# Changing a minibinder against a small ubiquitin-related modifier

The target is a small ubiquitin-related modifier from Brassiceae.

Target sequence: MSATQEDDKKPVDEGEARIILKVKIVDGYEVIFRMQRSAQLKKLMNAFCDRNFVDFDSIIFLFDGRPLRAEQTPDELDMKDGDEIEAMLNQSGGP

Starting binder sequence: SEDEEIIRLYRETAEKILELKRKGGGSKLKIFYLYFGFVKKVQDAENEELVEEVRKNLARIAFN

Predicted starting complex, target first:
């Protein structure tokens, strides 16, 4: 049979699967990101900080109460569609 | 109008932030939440260019 058209059980796009993540800063304001499950979360972190005009180092991102690292991916953390990430001020110093 | 309200809210917020910066020390968290409180209040406005401009300016005041 011709080889090119039978894709009835196509598993090939798992690495390109997209997930919706919500970054919450304050009650009633969240930013929604769509990204591939295989992509590093630094893309989301950079996009958030750029959109809000804040320094990357000024924000801590939490998932399930645990700090996220920029090199991690949604796949590694088994994130689900619609999961929430909390953004907080990184207040490591005084004035 | 909606634009006038955005400008009024921007000015009010900027004044609060500037006063906190003059007082110094211990104000970073208050300034952070004043900034994002403004962002929240204007998030649904139709004039996206105005909102982006005032958000940029407020961020410069808050975080510079």
């Amino acid at each position: 049979m011709s080889a090119t058209q039978e894709d009835d059980k196509k598993p090939v796009d798992e690495g390109e699967a997209r997930i919706i993540l919500k970054v919450k800063i304050v009650d009633g304001y969240e930013v929604i990101f769509r990204m591939q499950r295989s992509a590093q979360l630094k893309k989301l972190m950079n996009a958030f900080c750029d959109r809000n005009f804040v320094d990357f180092d000024s924000i801590i991102f939490l998932f399930d109460g645990r700090p996220l690292r920029a090199e991690q991916t949604p796949d590694e953390l088994d994130m689900k569609d619609g999961d929430e990430i909390e953004a907080m001020l990184n207040q490591s110093g005084g004035p | 109008s909606e634009d006038e309200e955005i400008i009024r809210l921007y000015r009010e917020t900027a004044e609060k932030i500037l006063e906190l910066k003059r007082k110094g020390g211990g104000s970073k968290l208050k300034i952070f939440y004043l900034y994002f409180g403004f962002v929240k209040k204007v998030q649904d406005a139709e004039n996206e260019e105005l909102v982006e401009e005032v958000r940029k300016n407020l961020a410069r005041i808050a975080f510079n």

All structures here are computed, so every effect on binding is a prediction rather than a measurement.

## L29M and F63I

With L29M and F63I, the variant ranks lower than the starting binder, which remains the working design. In binder helix 2, Leu29 rests against target Leu89, whereas methionine only grazes it. In helix 3, Ile63 keeps the phenylalanine's contact with target Val54.

Binder Asn64 gains backbone hydrogen bonds to target Phe53 and Asp55, but binder Phe32, Phe36 and Lys40 lose touch with target Ile59, Val54 and Asp27, respectively. The looser fit may outweigh the new bonds.

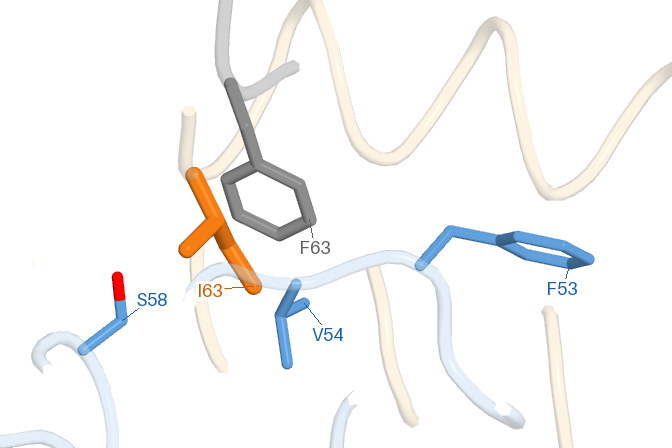
F63I near target Phe53, Val54 and Ser58, with the old side chain in gray, the new one in orange and target residues in blue. Only one of the repeated predictions is pictured each time, with dashes for its possible hydrogen bonds; the text goes by what most predictions agree on, which may be fewer bonds.

## G25F and F32I

Combining G25F with F32I has a strongly negative predicted effect. Binder Gly25 lies in a loop with no lasting target contact, while Phe32 in helix 2 nestles among target Ile25, Ile59, Met88 and Leu89. The variant cannot be placed reliably on the target. Isoleucine may fill this hydrophobic patch poorly, or the loop may need glycine's flexibility.

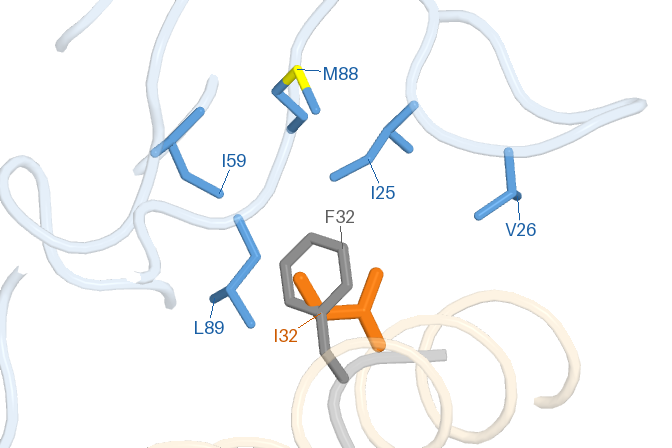
F32I with target Ile25, Val26, Ile59, Met88 and Leu89.

## Y33P

The Y33P variant scores below the working design. Binder Tyr33 leans on target Val26, and with proline the binding arrangement becomes uncertain. Proline lacks the backbone NH needed for helical hydrogen bonding, so it probably distorts helix 2.

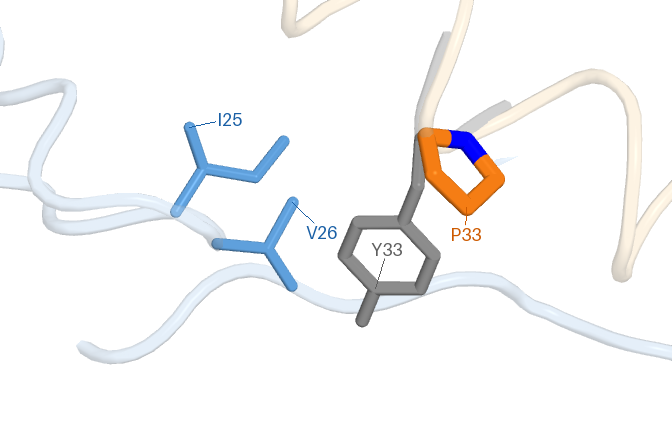
Y33P beside target Ile25 and Val26.

## Y35T and A59I

Under Y35T and A59I, the modelled interaction gets much weaker. Binder Tyr35 in helix 2 hydrogen-bonds to the backbone of target Asn52, and Ala59 in helix 3 sits against target Phe53. No dependable complex emerges for the variant. Threonine is probably too short to make the bond, and isoleucine may crowd the target's ring.

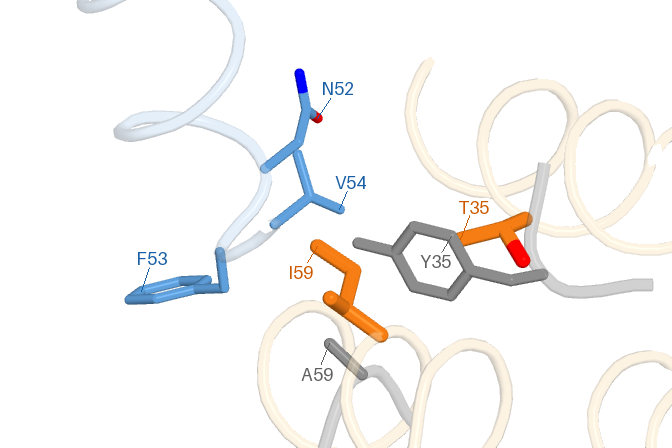
A59I and Y35T near target Asn52, Phe53 and Val54.

## K28V and F36S

K28V together with F36S ranks far lower. In helix 2, binder Lys28 only brushes target Leu89 and Gly94, but Phe36 fits among target Ile25, Tyr29, Asn52 and Val54. The variant's position on the target is unresolved. Trading a large nonpolar ring for a small polar serine is the likelier cause, although the changes are not separated.

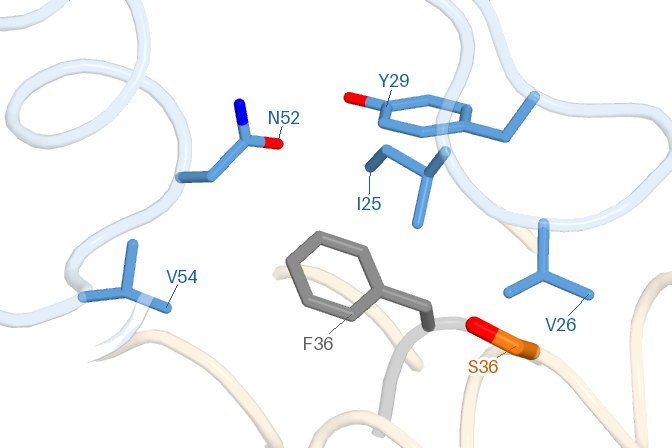
F36S among target Ile25, Val26, Tyr29, Asn52 and Val54.

## Y33F and F36W

The predicted effect of Y33F and F36W is sharply negative. Both binder positions stay aromatic, yet their contacts, including that of Tyr33 with target Val26, give way to an uncertain placement. Position 33 loses only a hydroxyl, so the bulkier double ring at 36 seems the more plausible problem.

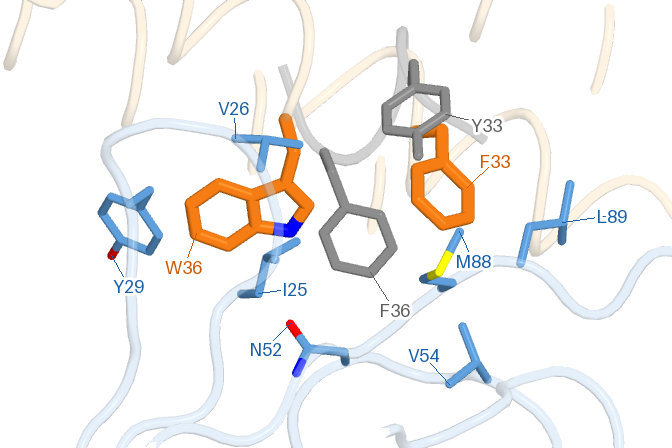
F36W and Y33F with target Ile25, Val26, Tyr29, Asn52, Val54, Met88 and Leu89.

## F32L and K56H

A variant carrying F32L and K56H scores far below the working design and has no well-defined binding mode. Leucine is hydrophobic but may not replace the broad face of binder Phe32. In helix 3, histidine may also be a poor substitute for the flexible chain of Lys56, which lies along target Phe53.

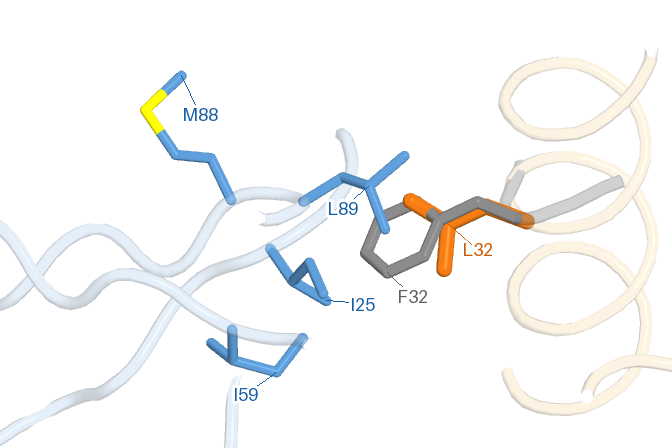
F32L with target Ile25, Ile59, Met88 and Leu89.

## E52F

With E52F, the modelled interaction gets stronger, and this variant becomes the working design. Binder Glu52 in helix 3 hardly reaches target Phe53, whereas the new phenylalanine settles against it. Covering that loop residue's ring with another nonpolar ring probably explains the gain, which belongs to this change alone.

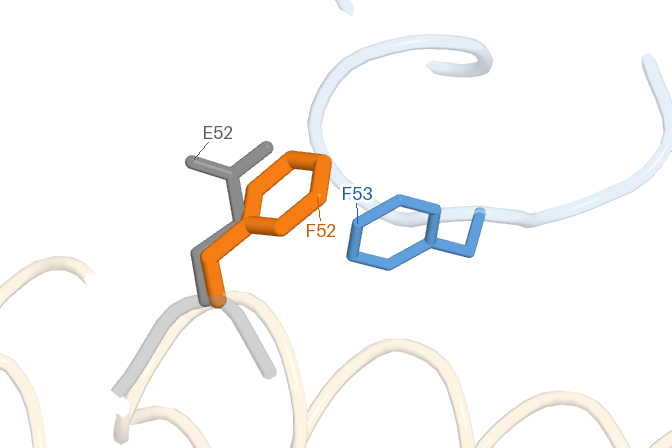
E52F next to target Phe53.

## R55M and N57E

R55M plus N57E ranks higher, and both changes enter the working design. Binder Arg55 in helix 3 hydrogen-bonds to target Asn52 and the backbone of target Arg51, besides touching Phe53. Methionine keeps only the Phe53 contact, and binder Gln43 also loses its bond to the backbone of target Gly28. Position 57 stays clear of the target as either residue.

An uncharged chain may suit the target's ring well enough to offset the lost bonds, but a contribution from Glu57 cannot be excluded.

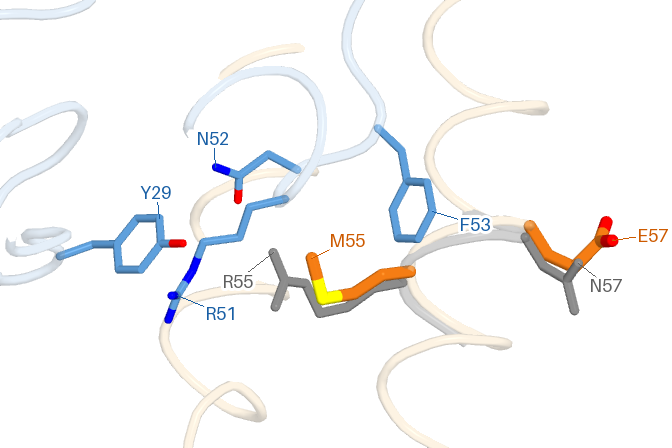
R55M and N57E with target Tyr29, Arg51, Asn52 and Phe53.

## Y33R and K56R

Adding Y33R and K56R has a positive predicted effect, so both are carried forward. Binder position 33 exchanges its contact with target Val26 for a salt bridge to target Asp27. Arg56 lies against target Phe53 as lysine did, and binder Phe36 now also reaches target Phe48. The new charge pair is a plausible source of the gain, though neither change is tried alone.

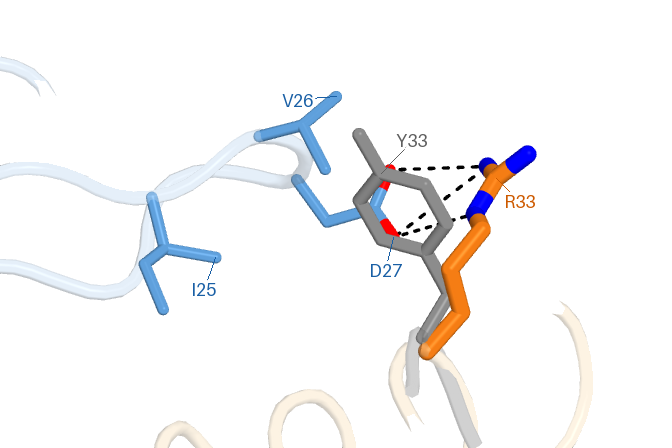
Y33R near target Ile25, Val26 and Asp27.

## F36W and F52I

When F36W is paired with F52I, the variant ranks much lower than the updated working design. Binder Trp36 keeps the phenylalanine's partners and adds target Val26, Ile52 still meets target Phe53, and binder Lys40 loses target Gly28. These contacts do little to explain so large a drop. Tryptophan may strain the fit, or isoleucine may cover the target's ring less well.

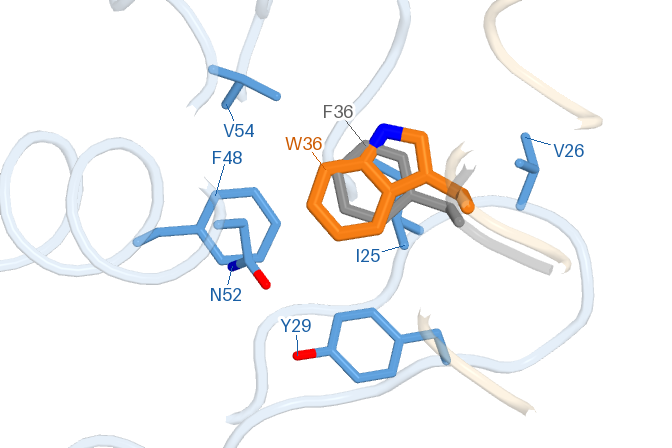
F36W among target Ile25, Val26, Tyr29, Phe48, Asn52 and Val54.

## M55E

M55E alone makes the modelled interaction far weaker. Binder residue 55 still touches target Phe53, so the difference probably lies in its chemistry. Methionine and arginine both fare reasonably here, suggesting that a negative charge is particularly costly against this aromatic ring.

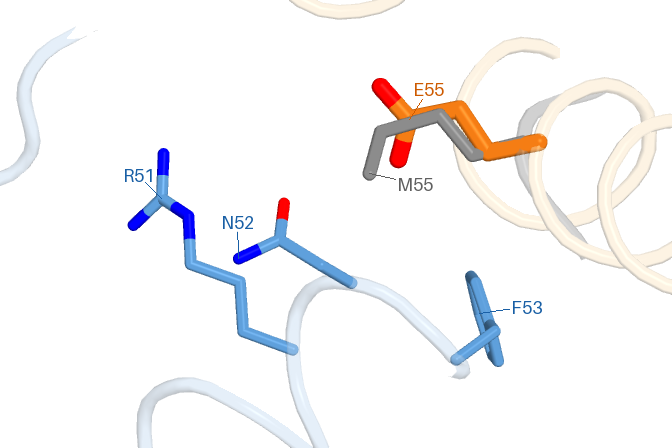
M55E beside target Arg51, Asn52 and Phe53.

## F36L and R56G

With F36L and R56G, the design scores far below the working design, and its docking is unreliable. Leucine offers less surface to the target pocket around Ile25, Tyr29 and Phe48. Glycine removes the binder side chain that met target Phe53 and may destabilize helix 3. Either could account for the decline.

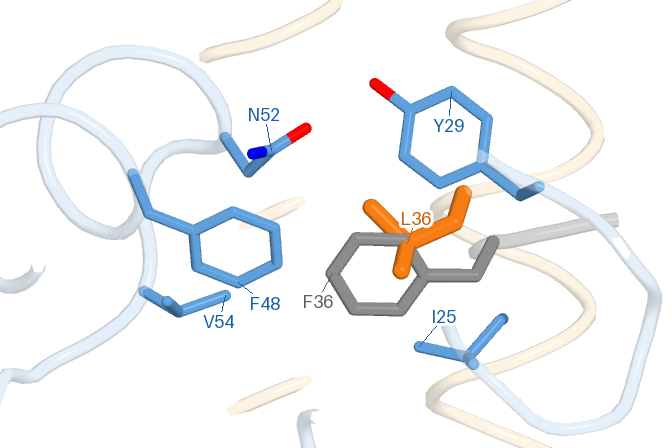
F36L with target Ile25, Tyr29, Phe48, Asn52 and Val54.

## F32Y and Q43R

For F32Y and Q43R, the predicted effect is heavily negative. Binder Tyr32 hydrogen-bonds to target Ser58 and keeps Leu89, but gives up Ile25 and Ile59. In helix 2, Arg43 retains glutamine's contact with target Tyr29 and bonds to the backbone of target Glu30, while approaching the positive charge of target Arg51. Binder Lys40 loses target Gly28. Lost hydrophobic contact and charge repulsion probably outweigh the added bonds.

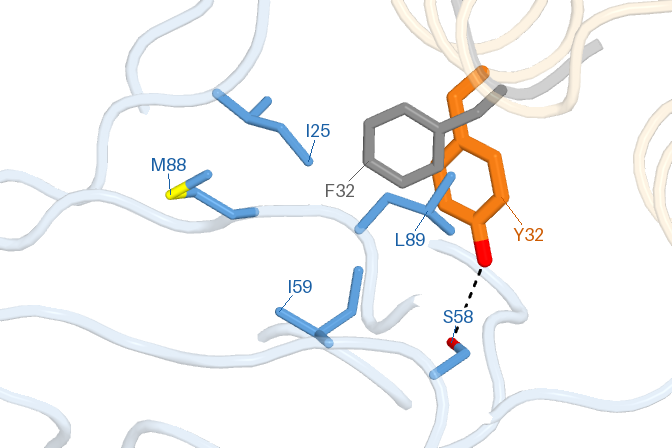
F32Y with target Ile25, Ser58, Ile59, Met88 and Leu89.

## K28M and Y35I

The K28M and Y35I variant ranks far lower, with no trustworthy position on the target. Binder Lys28 only skims target Leu89 and Gln91, while Tyr35 both rests on target Asn52 and bonds to its backbone. Isoleucine cannot supply that side-chain hydrogen bond, making Y35I the stronger suspect.

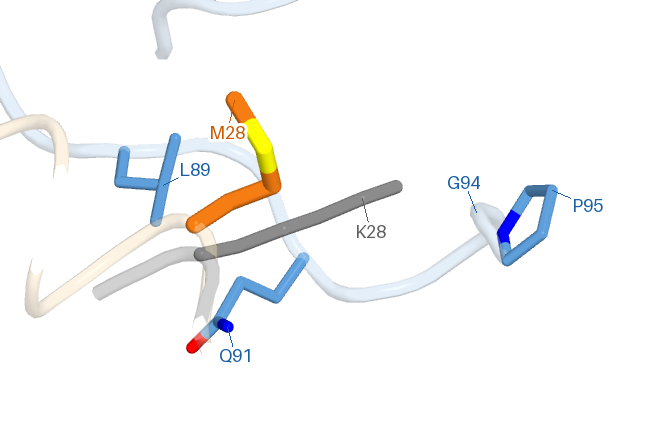
K28M near target Leu89, Gln91, Gly94 and Pro95, with the variant laid onto the earlier design's pose.

## F63P

After F63P, the modelled interaction gets much weaker. Binder Phe63 covers target Val54, whereas proline keeps no consistent hold on the target. The change removes a hydrophobic contact and may also disturb the end of helix 3.

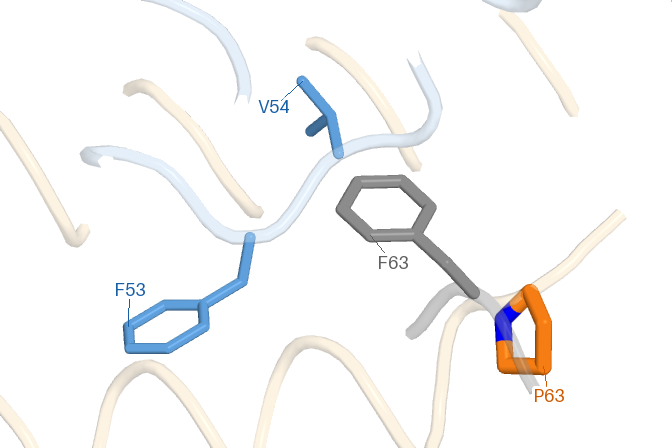
F63P near target Phe53 and Val54.

## K28E and L29V

K28E with L29V ranks about level with the working design, and neither change is kept. Binder position 28 grazes target Leu89 and Gln91 with either charge. Val29 only brushes those residues, where leucine sat firmly on Leu89, while binder Phe32 picks up target Met88. This edge of the interface appears to tolerate some variation.

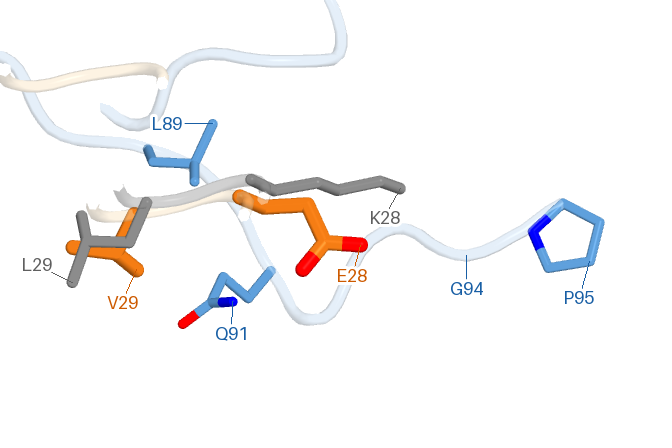
K28E and L29V with target Leu89, Gln91, Gly94 and Pro95.

## The resulting design

The best design carries Y33R, E52F, R55M, K56R and N57E. It ranks far higher than the starting binder, and its interface is predicted with confidence.

Final binder sequence: SEDEEIIRLYRETAEKILELKRKGGGSKLKIFRLYFGFVKKVQDAENEELVFEVMRELARIAFN

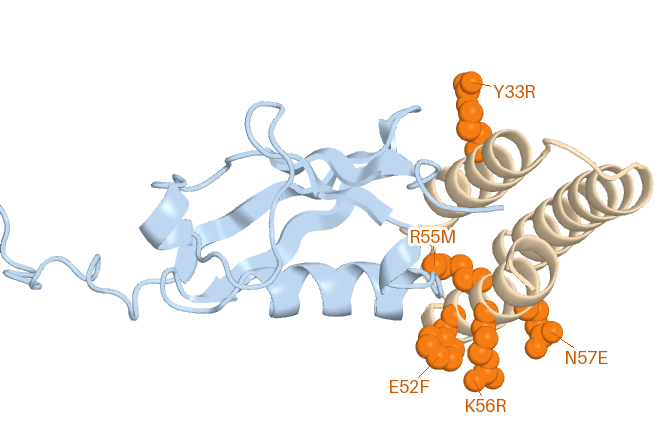
The whole final complex, with the target in pale blue, the binder in pale orange and side chains that differ from the start as orange spheres.

## What this target wants from a binder

In helix 2, the predictions favor phenylalanine at binder positions 32 and 36. Phe32 covers target Ile25, Ile59 and Leu89, while Phe36 sits among target Ile25, Tyr29, Phe48, Asn52 and Val54. Every variant replacing either ranks far lower, although each also carries a second change.

Around these rings, the favored binder has Arg33 pairing with target Asp27, Tyr35 bonding to the backbone of target Asn52, and Lys40 bonding to the backbone of Asp27. Binder Val39 and Gln43 rest against target Tyr29, and Leu29 meets target Leu89.

In helix 3, the predictions favor surrounding target Phe53 with an aromatic ring at binder position 52, an uncharged methionine at 55, a long arginine at 56 and a small alanine at 59. Binder Phe63 extends this surface to target Val54.

The clearest things to avoid are glutamate at binder position 55 and proline at 33 or 63. A positive charge at 43, near target Arg51, is also suspect. Finally, the predictions argue against gaining hydrogen bonds at the expense of the hydrophobic fit of Phe32 and Phe36.